Biochemist: The target is a phage associated protein from Neisseria.

Its sequence is: MSESAKHITGILIEFEDEATGVPSSFHSVTGLSFDYTYRYYTVTLGSWYNKAAFEKGRSPVGSVQLQLSEAPPRNVDVIDWVLQQVVSQQGGDNRFSGAELVYAE

The starting antibody Fv, numbered sequentially along each chain, is: VH: EVQLVQSGAEVKKPGSSVKVSCKASGGSFSSLTLSWVRQAPGQGLEWMGGIIRLLDKTNYAQKFQGRVTITADESTSTAYMELSSLRSEDTAVYYCARIQMSTGQSDSWGQGTLVTVSS VL: NFMLTQPHSVSESPGKTVTISCTRSSGSIGSSPIYWYQQRPGSAPTTVIYAADQRPSGVPDRFSGSIDSSSNSASLTISGLKTEDEADYYCQSKDIITGIRVFGGGTKLTVL

Predicted starting complex, target first:
Amino acid sequence: MSESAKHITGILIEFEDEATGVPSSFHSVTGLSFDYTYRYYTVTLGSWYNKAAFEKGRSPVGSVQLQLSEAPPRNVDVIDWVLQQVVSQQGGDNRFSGAELVYAE
Amino acid sequence: EVQLVQSGAEVKKPGSSVKVSCKASGGSFSSLTLSWVRQAPGQGLEWMGGIIRLLDKTNYAQKFQGRVTITADESTSTAYMELSSLRSEDTAVYYCARIQMSTGQSDSWGQGTLVTVSS
Amino acid sequence: NFMLTQPHSVSESPGKTVTISCTRSSGSIGSSPIYWYQQRPGSAPTTVIYAADQRPSGVPDRFSGSIDSSSNSASLTISGLKTEDEADYYCQSKDIITGIRVFGGGTKLTVL
């Protein structure tokens, strides 16, 4: 479908910060670290109050670091692949499982 | 906590259309994500489509593409599902369900609307 | 496009343990979120598991979920069965690219 041909800008899922109650609903990649020697692959997601705050270039209100089980394949857009992995991981500590992918317009 | 109240039962003839309403309360309608799910008598659950208000986006199961339309009216906090070209096999209870954005689960369900299609 | 296949029915005695399977027809079971719903007669469904193995608040810990990559399936396990657990159970998965959701065919649990 035409939507799968567009790049992913982030993911939609609602959080409230546990200590402050500050909500966020839009999350996107702010950092990646791939250590191929020790096979340690990390993504840092920034969290914004909403998608509009992200689009206006405002600072994130929070961030979280997640580990990936593998490095991205060489012939893919890295951000697209990473965000797909984040929302598809299941179990335990992945709070982003089941979030909605948000595509560029 | 979001509560969903659906319109009443309907009896329809084959070939006609039905529009089921789902009024939301207890949350922000502009941030609401809803699914529409049906269940024929004695049968399982069938996902029809959904609407993500924050993205102004609808999606539909392939089986219903072209026959189902999901809309929302912000002023009344009401979502609608319209199914056209009705057949006897469309006889079912139709549910709306809220998707909880923090988990992706369907965590609040309307009471269901029985639609009977008979000649 | 994928299908989720469940056994049509299972039965077990109170106090025992039952497992309900949910097998995905194509693509990996682990590449999409898995949800489990309980539906009692005449009622709307309620969630018992999300994200394959997580319980919503208020769901007893005797409900658990798991994934088995080798059989390409998810499982709902209910230990310490109670008569109130008698219901229909549905698995559901979501295609992460399209956002389309698919239900399994449902399993009727009888507690004898």
């Amino acid at each position: 479908m035409s939507e799968s041909a567009k790049h992913i800008t982030g993911i939609l899922i609602e959080f409230e910060d546990e200590a402050t109650g500050v909500p966020s609903s839009f999350h996107s990649v702010t950092g990646l670290s791939f250590d191929y020697t020790y096979r340690y692959y990390t993504v840092t997601l920034g969290s914004w109050y909403n998608k509009a705050a992200f689009e206006k270039g405002r600072s994130p209100v929070g961030s979280v670091q997640l580990q990936l089980s593998e490095a991205p394949p060489r012939n893919v857009d890295v951000i697209d692949w990473v965000l797909q992995q984040v929302v598809s991981q299941q179990g335990g500590d992945n709070r982003f499982s089941g979030a909605e992918l948000v595509y560029a317009e | 906590e979001v509560q969903l109240v659906q319109s009443g039962a309907e009896v329809k003839k084959p070939g006609s259309s039905v529009k089921v309403s789902c009024k939301a309360s207890g949350g922000s309608f502009s941030s609401l994500t809803l699914s529409w799910v049906r269940q024929a008598p004695g049968q399982g659950l069938e996902w029809m489509g959904g609407i993500i208000r924050l993205l102004d986006k609808t999606n539909y199961a392939q089986k219903f593409q072209g026959r189902v339309t999901i809309t929302a009216d912000e002023s009344t906090s009401t979502a609608y599902m319209e199914l056209s070209s009705l057949r006897s096999e469309d006889t079912a209870v139709y549910y709306c369900a809220r998707i909880q954005m923090s988990t992706g689960q369907s965590d609040s369900w309307g009471q269901g609307t029985l639609v009977t299609v008979s000649s | 496009n994928f299908m989720l296949t469940q056994p049509h029915s299972v039965s077990e005695s109170p106090g025992k343990t039952v497992t309900i399977s949910c097998t995905r027809s194509s693509g990996s079971i682990g590449s999409s979120p898995i949800y489990w719903y309980q539906q009692r007669p005449g009622s709307a469904p309620t969630t018992v598991i999300y994200a394959a193995d997580q319980r919503p608040s208020g769901v007893p810990d005797r409900f658990s979920g798991s994934i088995d990559s080798s059989s390409n399936s998810a499982s709902l396990t209910i230990s310490g069965l109670k008569t109130e657990d008698e219901a229909d159970y549905y698995c559901q998965s979501k295609d992460i690219i399209t956002g389309i959701r698919v239900f399994g065919g449902g399993t009727k649990l009888t507690v004898l």

Structural biologist: All structures and binding effects here are computed, not measured.

Biochemist: The first step changes light-chain Gly30 to Asn in CDR-L1 and Ile96 to Trp in CDR-L3. In your opinion, does that push affinity up or down?

Structural biologist: Far down, by prediction. Gly30 lightly touches target Ser88 and Gln90, and Ile96 rests against the target's helix at Gln84 and Val87. The variant cannot be placed reliably on the target. Tryptophan may be too bulky there, but either change could be responsible. The starting design remains the running best.

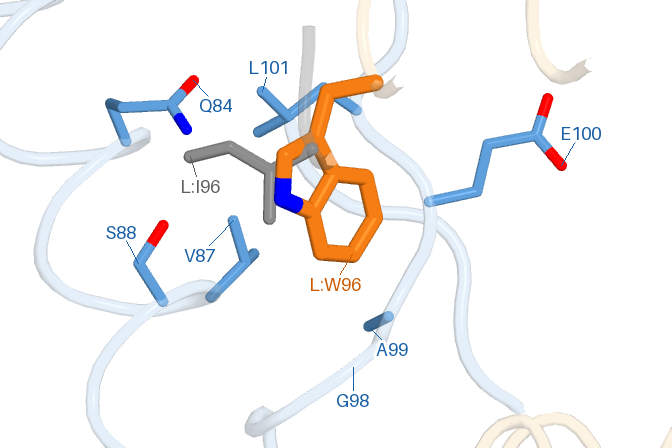
Light-chain Ile96 to Trp near target Gln84, Val87 and Ser88, with the old side chain gray, the new one orange and target residues blue. Only one of the repeated predictions is pictured each time, with dashes for its possible hydrogen bonds; the discussion ignores those that don't recur across predictions.

Biochemist: Summarise the binding consequence of heavy-chain Leu54 to Ile in CDR-H2 with light-chain Asp53 to Glu in CDR-L2.

Structural biologist: Greatly reduced predicted binding. Leu54 makes a hydrophobic contact with target Leu12, while Asp53 brushes target Gly91 and Gly92. Both changes look conservative, one moving a branch and the other lengthening an acid, yet together they leave no dependable model of the complex. Neither is kept.

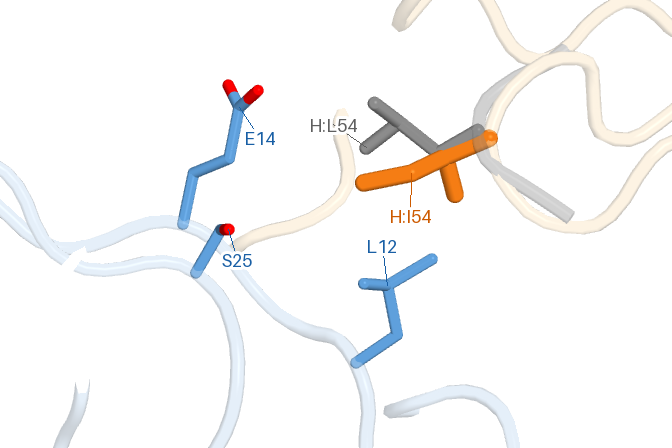
Heavy-chain Leu54 to Ile, overlaid on the earlier pose near target Leu12 and Glu14.

Biochemist: Does light-chain Pro33 to His, in CDR-L1, compromise recognition of the target?

Structural biologist: Yes, predicted recognition is badly compromised. Proline sits against target Gly98, and with histidine no convincing arrangement emerges. Glycine has no side chain, so the binder approaches the target's backbone here, and I suspect there is too little room for a polar aromatic ring.

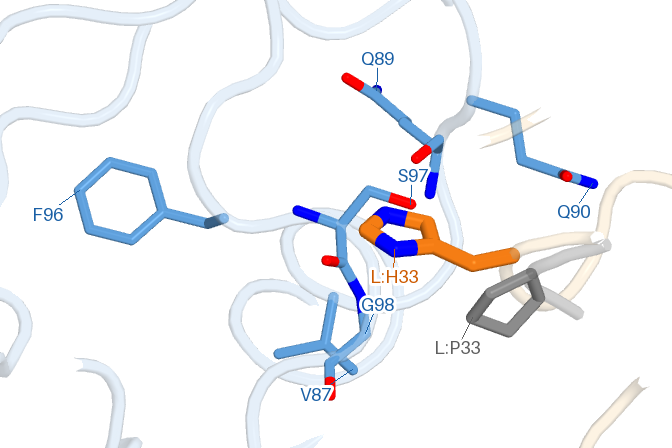
Light-chain Pro33 to His, overlaid on the earlier pose near target Gln90, Ser97 and Gly98.

Biochemist: Evaluate the effect on affinity of heavy-chain Lys57 to Gly, in CDR-H2.

Structural biologist: Predicted affinity decreases sharply. Lys57 has no consistent contact with the target, so contacts don't explain why the variant's placement becomes uncertain. Glycine might loosen the loop that presents heavy-chain Ile52, Leu54 and Leu55 to the target's strands.

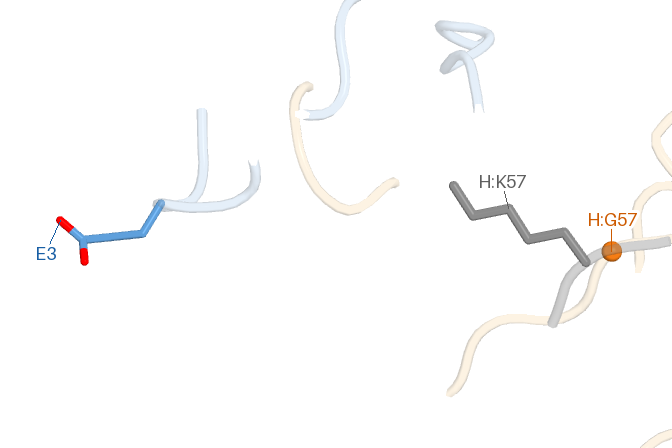
Heavy-chain Lys57 to Gly, shown with target Glu3.

Biochemist: Does light-chain Pro33 to Val favour binding or disfavour it?

Structural biologist: It favours it in the prediction, and this becomes the running best. Valine keeps the contact with target Gly98 and also reaches target Gln90, suggesting that a compact, branched side chain fits between them. Elsewhere, light-chain Gln54 gains a hydrogen bond to the backbone of target Gly92. Light-chain Lys94 loses its bond to the backbone of target Ala99, and light-chain Ile96 its contact with target Gln84.

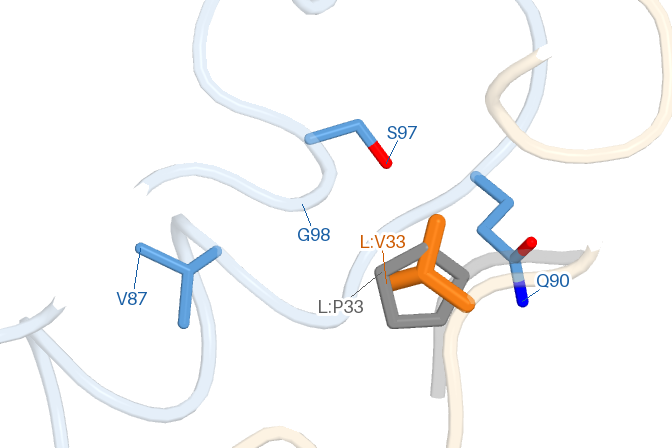
Light-chain Pro33 to Val, with target Val87, Gln90, Ser97 and Gly98.

Biochemist: With Val33 carried forward, would you expect light-chain Ala51 to Gln, in CDR-L2, to move affinity up or down?

Structural biologist: Down, as modelled, so alanine stays. It only skims target Gln90, Gly91 and Ser97, whereas glutamine leans on Ser97 and hydrogen bonds to its backbone. However, the bond from light-chain Gln54 to target Gly92 disappears. Accommodating the longer side chain may cost more than its new contacts repay.

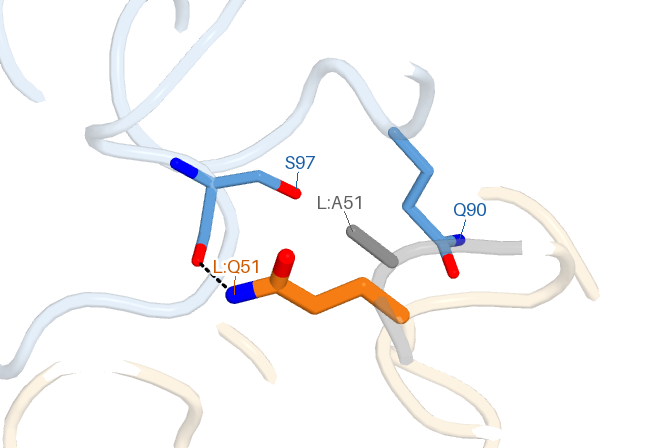
Light-chain Ala51 to Gln beside target Gln90 and Ser97.

Biochemist: Sum up what heavy-chain Leu54 to Trp means for binding.

Structural biologist: Much weaker binding is expected. The leucine lies against target Leu12, but the tryptophan variant finds no trustworthy position. That strand surface presumably suits leucine's shape, and a larger hydrophobic group need not fit it better.

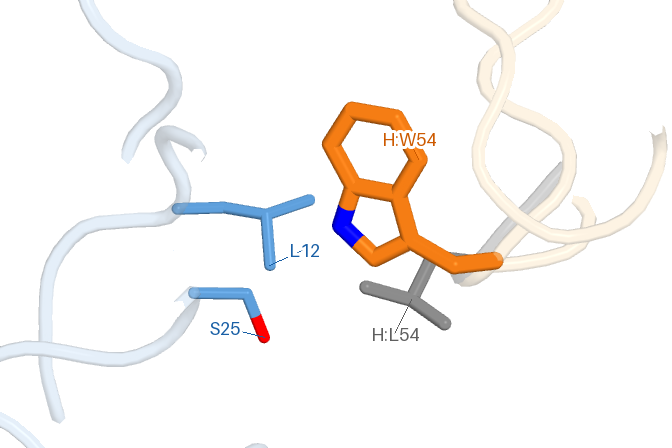
Heavy-chain Leu54 to Trp, superimposed on the earlier pose near target Leu12 and Ser25.

Biochemist: Do light-chain Ser32 to His and Tyr35 to Ile, both in CDR-L1, compromise recognition?

Structural biologist: Yes, severely, according to the prediction. The backbone of Ser32 hydrogen bonds to target Gln90, and Tyr35 grazes target Gly98. The new complex is too uncertain to read contacts from. Either replacement could disturb the loop's shape, and this step cannot separate them.

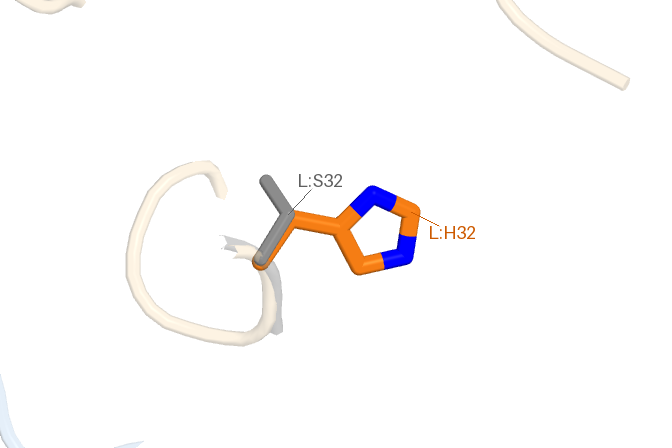
Light-chain Ser32 to His, with no target residue close enough to draw.

Biochemist: Assess how light-chain Ser32 to Gln with Ile34 to Leu affects affinity.

Structural biologist: Computed affinity falls steeply. Both original residues hydrogen bond to target Gln90 through their backbones, and the variant has no well-defined binding mode. Backbone bonds can survive a substitution in principle, so perhaps these side chains help hold CDR-L1 in the shape those bonds need.

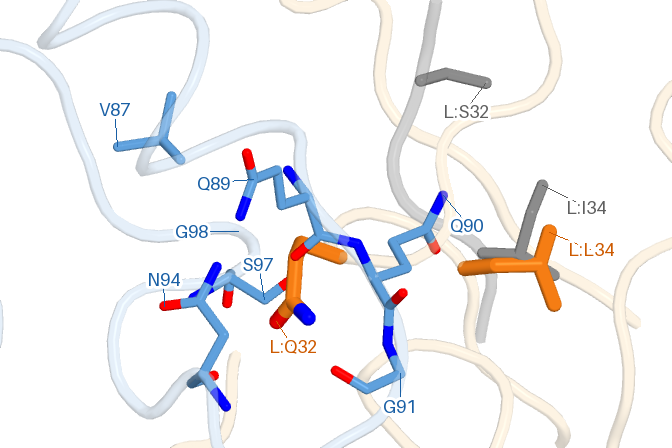
Light-chain Ser32 to Gln and Ile34 to Leu, overlaid on the earlier pose around target Gln89, Gln90 and Gly91.

Biochemist: Is binding favoured or disfavoured by light-chain Val33 to Arg?

Structural biologist: Strongly disfavoured, in the model. Valine nestles against target Gln90 and Gly98, while arginine gives no credible complex. Taken with the histidine result, this suggests a tight site that accepts compact nonpolar residues and excludes large polar ones.

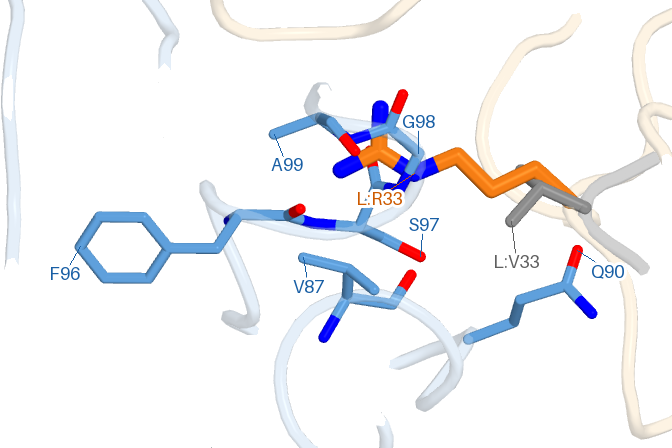
Light-chain Val33 to Arg, superimposed on the earlier pose near target Gln90 and Gly98.

Biochemist: I'd welcome your view on which way light-chain Tyr35 to Glu pushes affinity.

Structural biologist: A long way down, by prediction. Tyrosine makes only glancing contact with target Gly98, which hardly explains why the binder's placement becomes unreliable. The ring may support the surrounding loops, which would also fit the earlier variant containing isoleucine here.

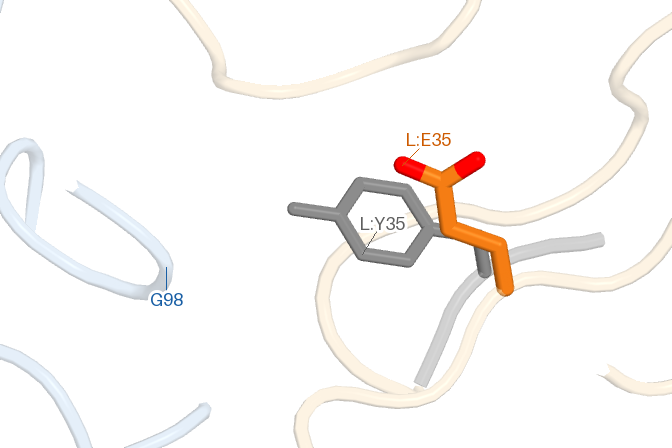
Light-chain Tyr35 to Glu near target Gly98.

Biochemist: Summarise the binding consequence of heavy-chain Met101 to Phe in CDR-H3 with light-chain Gln54 to Asn in CDR-L2.

Structural biologist: Essentially unaltered predicted binding. Methionine just reaches target Ile13, whereas phenylalanine lies against target Glu14. The shorter asparagine loses glutamine's hydrogen bond to the backbone of target Gly92. A gain may offset a loss, or neither may matter much. The running best stays as it is.

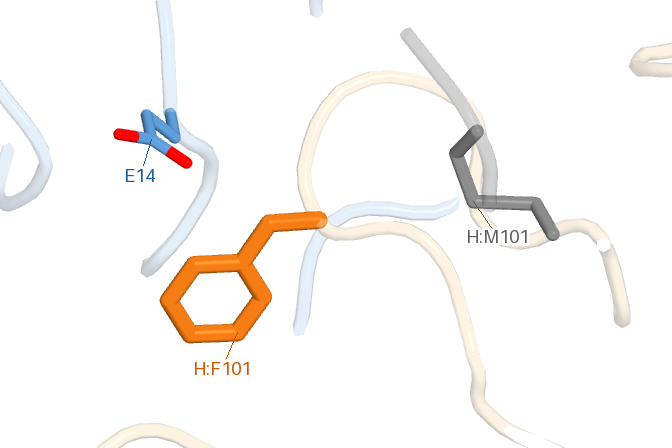
Heavy-chain Met101 to Phe beside target Glu14, with the old binder laid onto the new pose.

Biochemist: Does light-chain Asp53 to Tyr compromise recognition?

Structural biologist: Yes, modelled recognition suffers greatly. Aspartate sits at the edge of target Gly91 and Gly92, and with tyrosine the binder cannot be positioned with confidence. A large ring probably crowds this glycine loop.

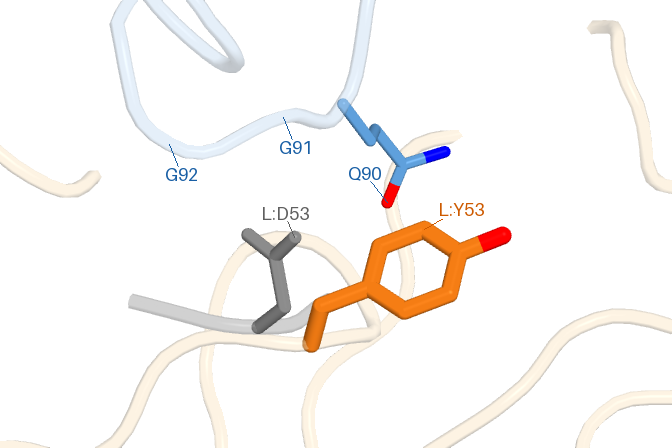
Light-chain Asp53 to Tyr near target Gln90, Gly91 and Gly92.

Biochemist: Evaluate the effect on affinity of light-chain Asp53 to Asn together with light-chain Gly99 to Ser in CDR-L3.

Structural biologist: Predicted affinity increases, and both changes join the running best. Where aspartate only brushes the loop, asparagine settles against target Gly91 and hydrogen bonds to its backbone. An amide can donate a hydrogen bond, which a carboxylate cannot. Gly99 has no lasting contact, but serine hydrogen bonds to target Glu100. Both are plausible contributors, and neither can take the credit alone.

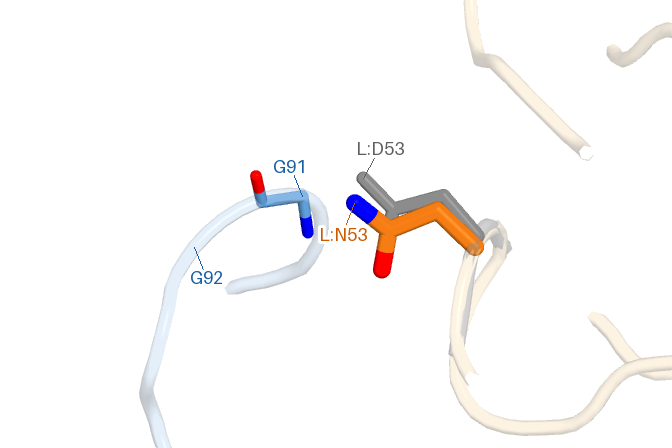
Light-chain Asp53 to Asn beside target Gly91 and Gly92.

Biochemist: On that background, do light-chain Gly30 to Ala and Ile96 to Val favour binding or disfavour it?

Structural biologist: Neither, it seems from the prediction, so they are not kept. Alanine, like glycine, scarcely meets target Ser88. Ile96 now covers target Gln84, Val87 and Ser88, and the shorter valine retains Val87 and Ser88. A similarly branched side chain apparently serves about as well without reaching Gln84.

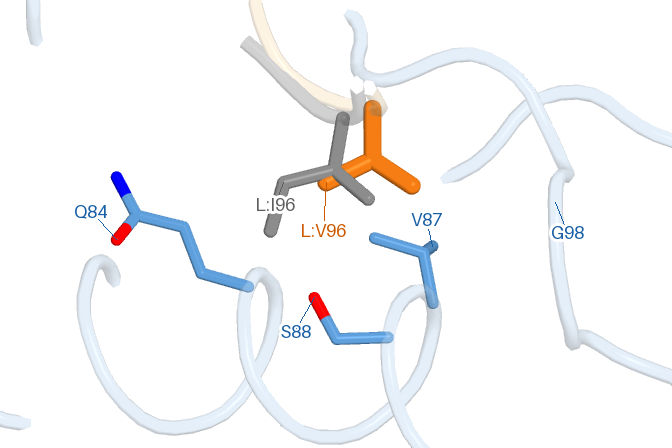
Light-chain Ile96 to Val, with target Gln84, Val87 and Ser88.

Biochemist: In your opinion, does light-chain Ile96 to Tyr send affinity up or down?

Structural biologist: Far down, as computed. Tyrosine contacts target Gln84, Val87 and Ser88 just as isoleucine does, so the contacts alone don't account for it. I infer that this helix face prefers a modest aliphatic group to an aromatic ring, consistent with the variants containing valine and tryptophan.

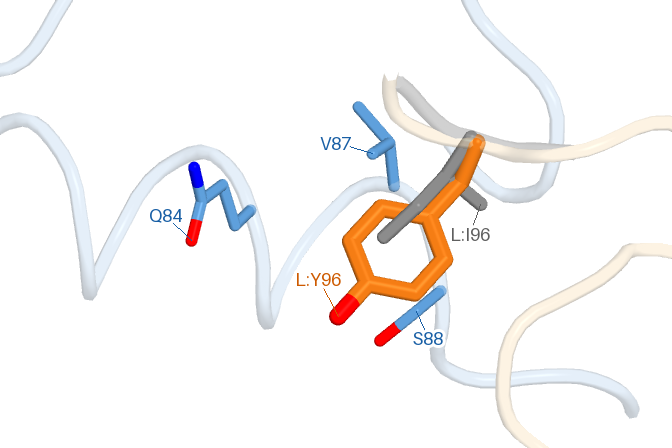
Light-chain Ile96 to Tyr beside target Gln84, Val87 and Ser88.

Biochemist: Sum up the consequence for binding of light-chain Ile34 to Ser with Ala51 to Ser.

Structural biologist: Greatly reduced binding is predicted. Ser34 preserves the backbone hydrogen bond to target Gln90, and Ser51 replaces alanine's faint contacts with a hydrogen bond to target Ser97. Nothing there explains the drop. Losing isoleucine's bulk might weaken the support beneath CDR-L1, though position 51 may also prefer alanine.

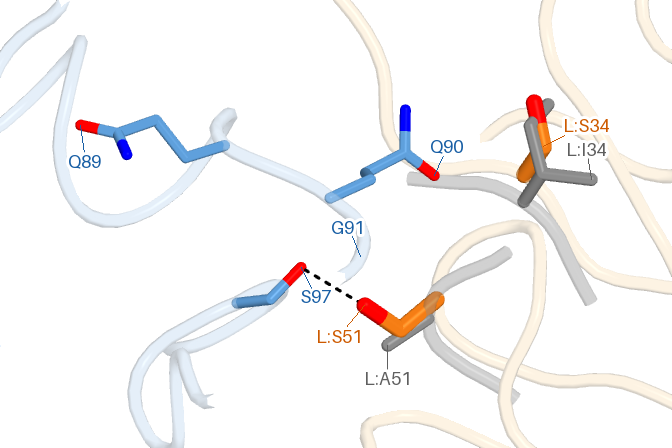
Light-chain Ala51 to Ser and Ile34 to Ser near target Gln90, Gly91 and Ser97.

Biochemist: Does light-chain Ala52 to Gly, in CDR-L2, compromise recognition?

Structural biologist: No, predicted recognition improves, giving a new running best. Alanine both presses against target Gln90 and hydrogen bonds to it through the backbone. Glycine keeps only the bond. The contacts don't show why that helps, but removing the methyl group may relieve crowding or let the loop turn more comfortably.

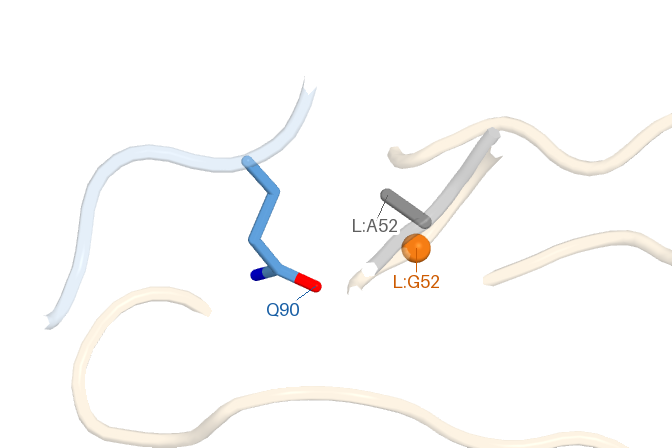
Light-chain Ala52 to Gly beside target Gln90.

Biochemist: Which design is best overall?

Structural biologist: That one, carrying light-chain Pro33 to Val, Ala52 to Gly, Asp53 to Asn and Gly99 to Ser, with the heavy chain unchanged. It is predicted to bind far better than the start, although confidence in its interface is only moderate.

Its sequence is: VH: EVQLVQSGAEVKKPGSSVKVSCKASGGSFSSLTLSWVRQAPGQGLEWMGGIIRLLDKTNYAQKFQGRVTITADESTSTAYMELSSLRSEDTAVYYCARIQMSTGQSDSWGQGTLVTVSS VL: NFMLTQPHSVSESPGKTVTISCTRSSGSIGSSVIYWYQQRPGSAPTTVIYAGNQRPSGVPDRFSGSIDSSSNSASLTISGLKTEDEADYYCQSKDIITSIRVFGGGTKLTVL

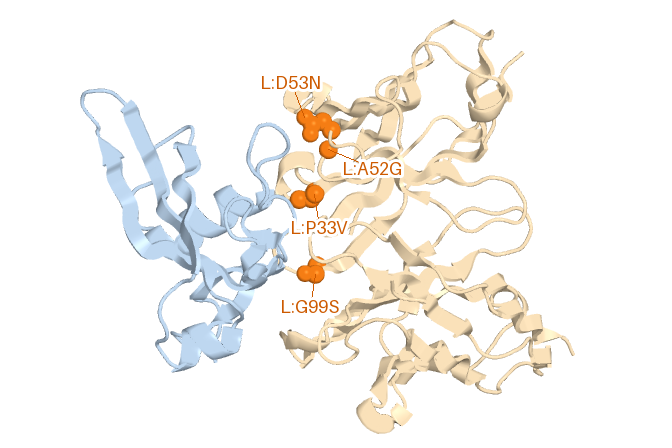
The whole final complex, with the target pale blue, the binder pale orange and side chains that differ from the start as orange spheres.

Biochemist: What does this target want from a binder?

Structural biologist: The predictions favour a close fit around target Gln90, held by backbone hydrogen bonds from light-chain Ser32, Ile34 and Gly52. Nearby, they favour compact light-chain residues: valine at 33, alanine at 51 and glycine at 52. A neutral amide at light-chain 53, facing target Gly91, and a small hydroxyl at light-chain 99 are favoured as a pair. That serine bonds to target Glu100, which also forms a salt bridge with light-chain Lys94 and contacts heavy-chain Ile52.

Aliphatic side chains carry much of the remaining modelled interface. Light-chain Ile96 and Ile97 meet the target's helix, with valine tolerated at 96. Heavy-chain Leu54 and Leu55 cover target Leu12, with Leu55 also reaching target Val102, while heavy-chain Met101 and Ser102 lie along target Glu14.

The predictions argue against bulky replacements at light-chain 33, 51, 53 and 96 or heavy-chain 54. They also favour keeping heavy-chain Lys57 and light-chain Tyr35, even though these make little or no contact with the target.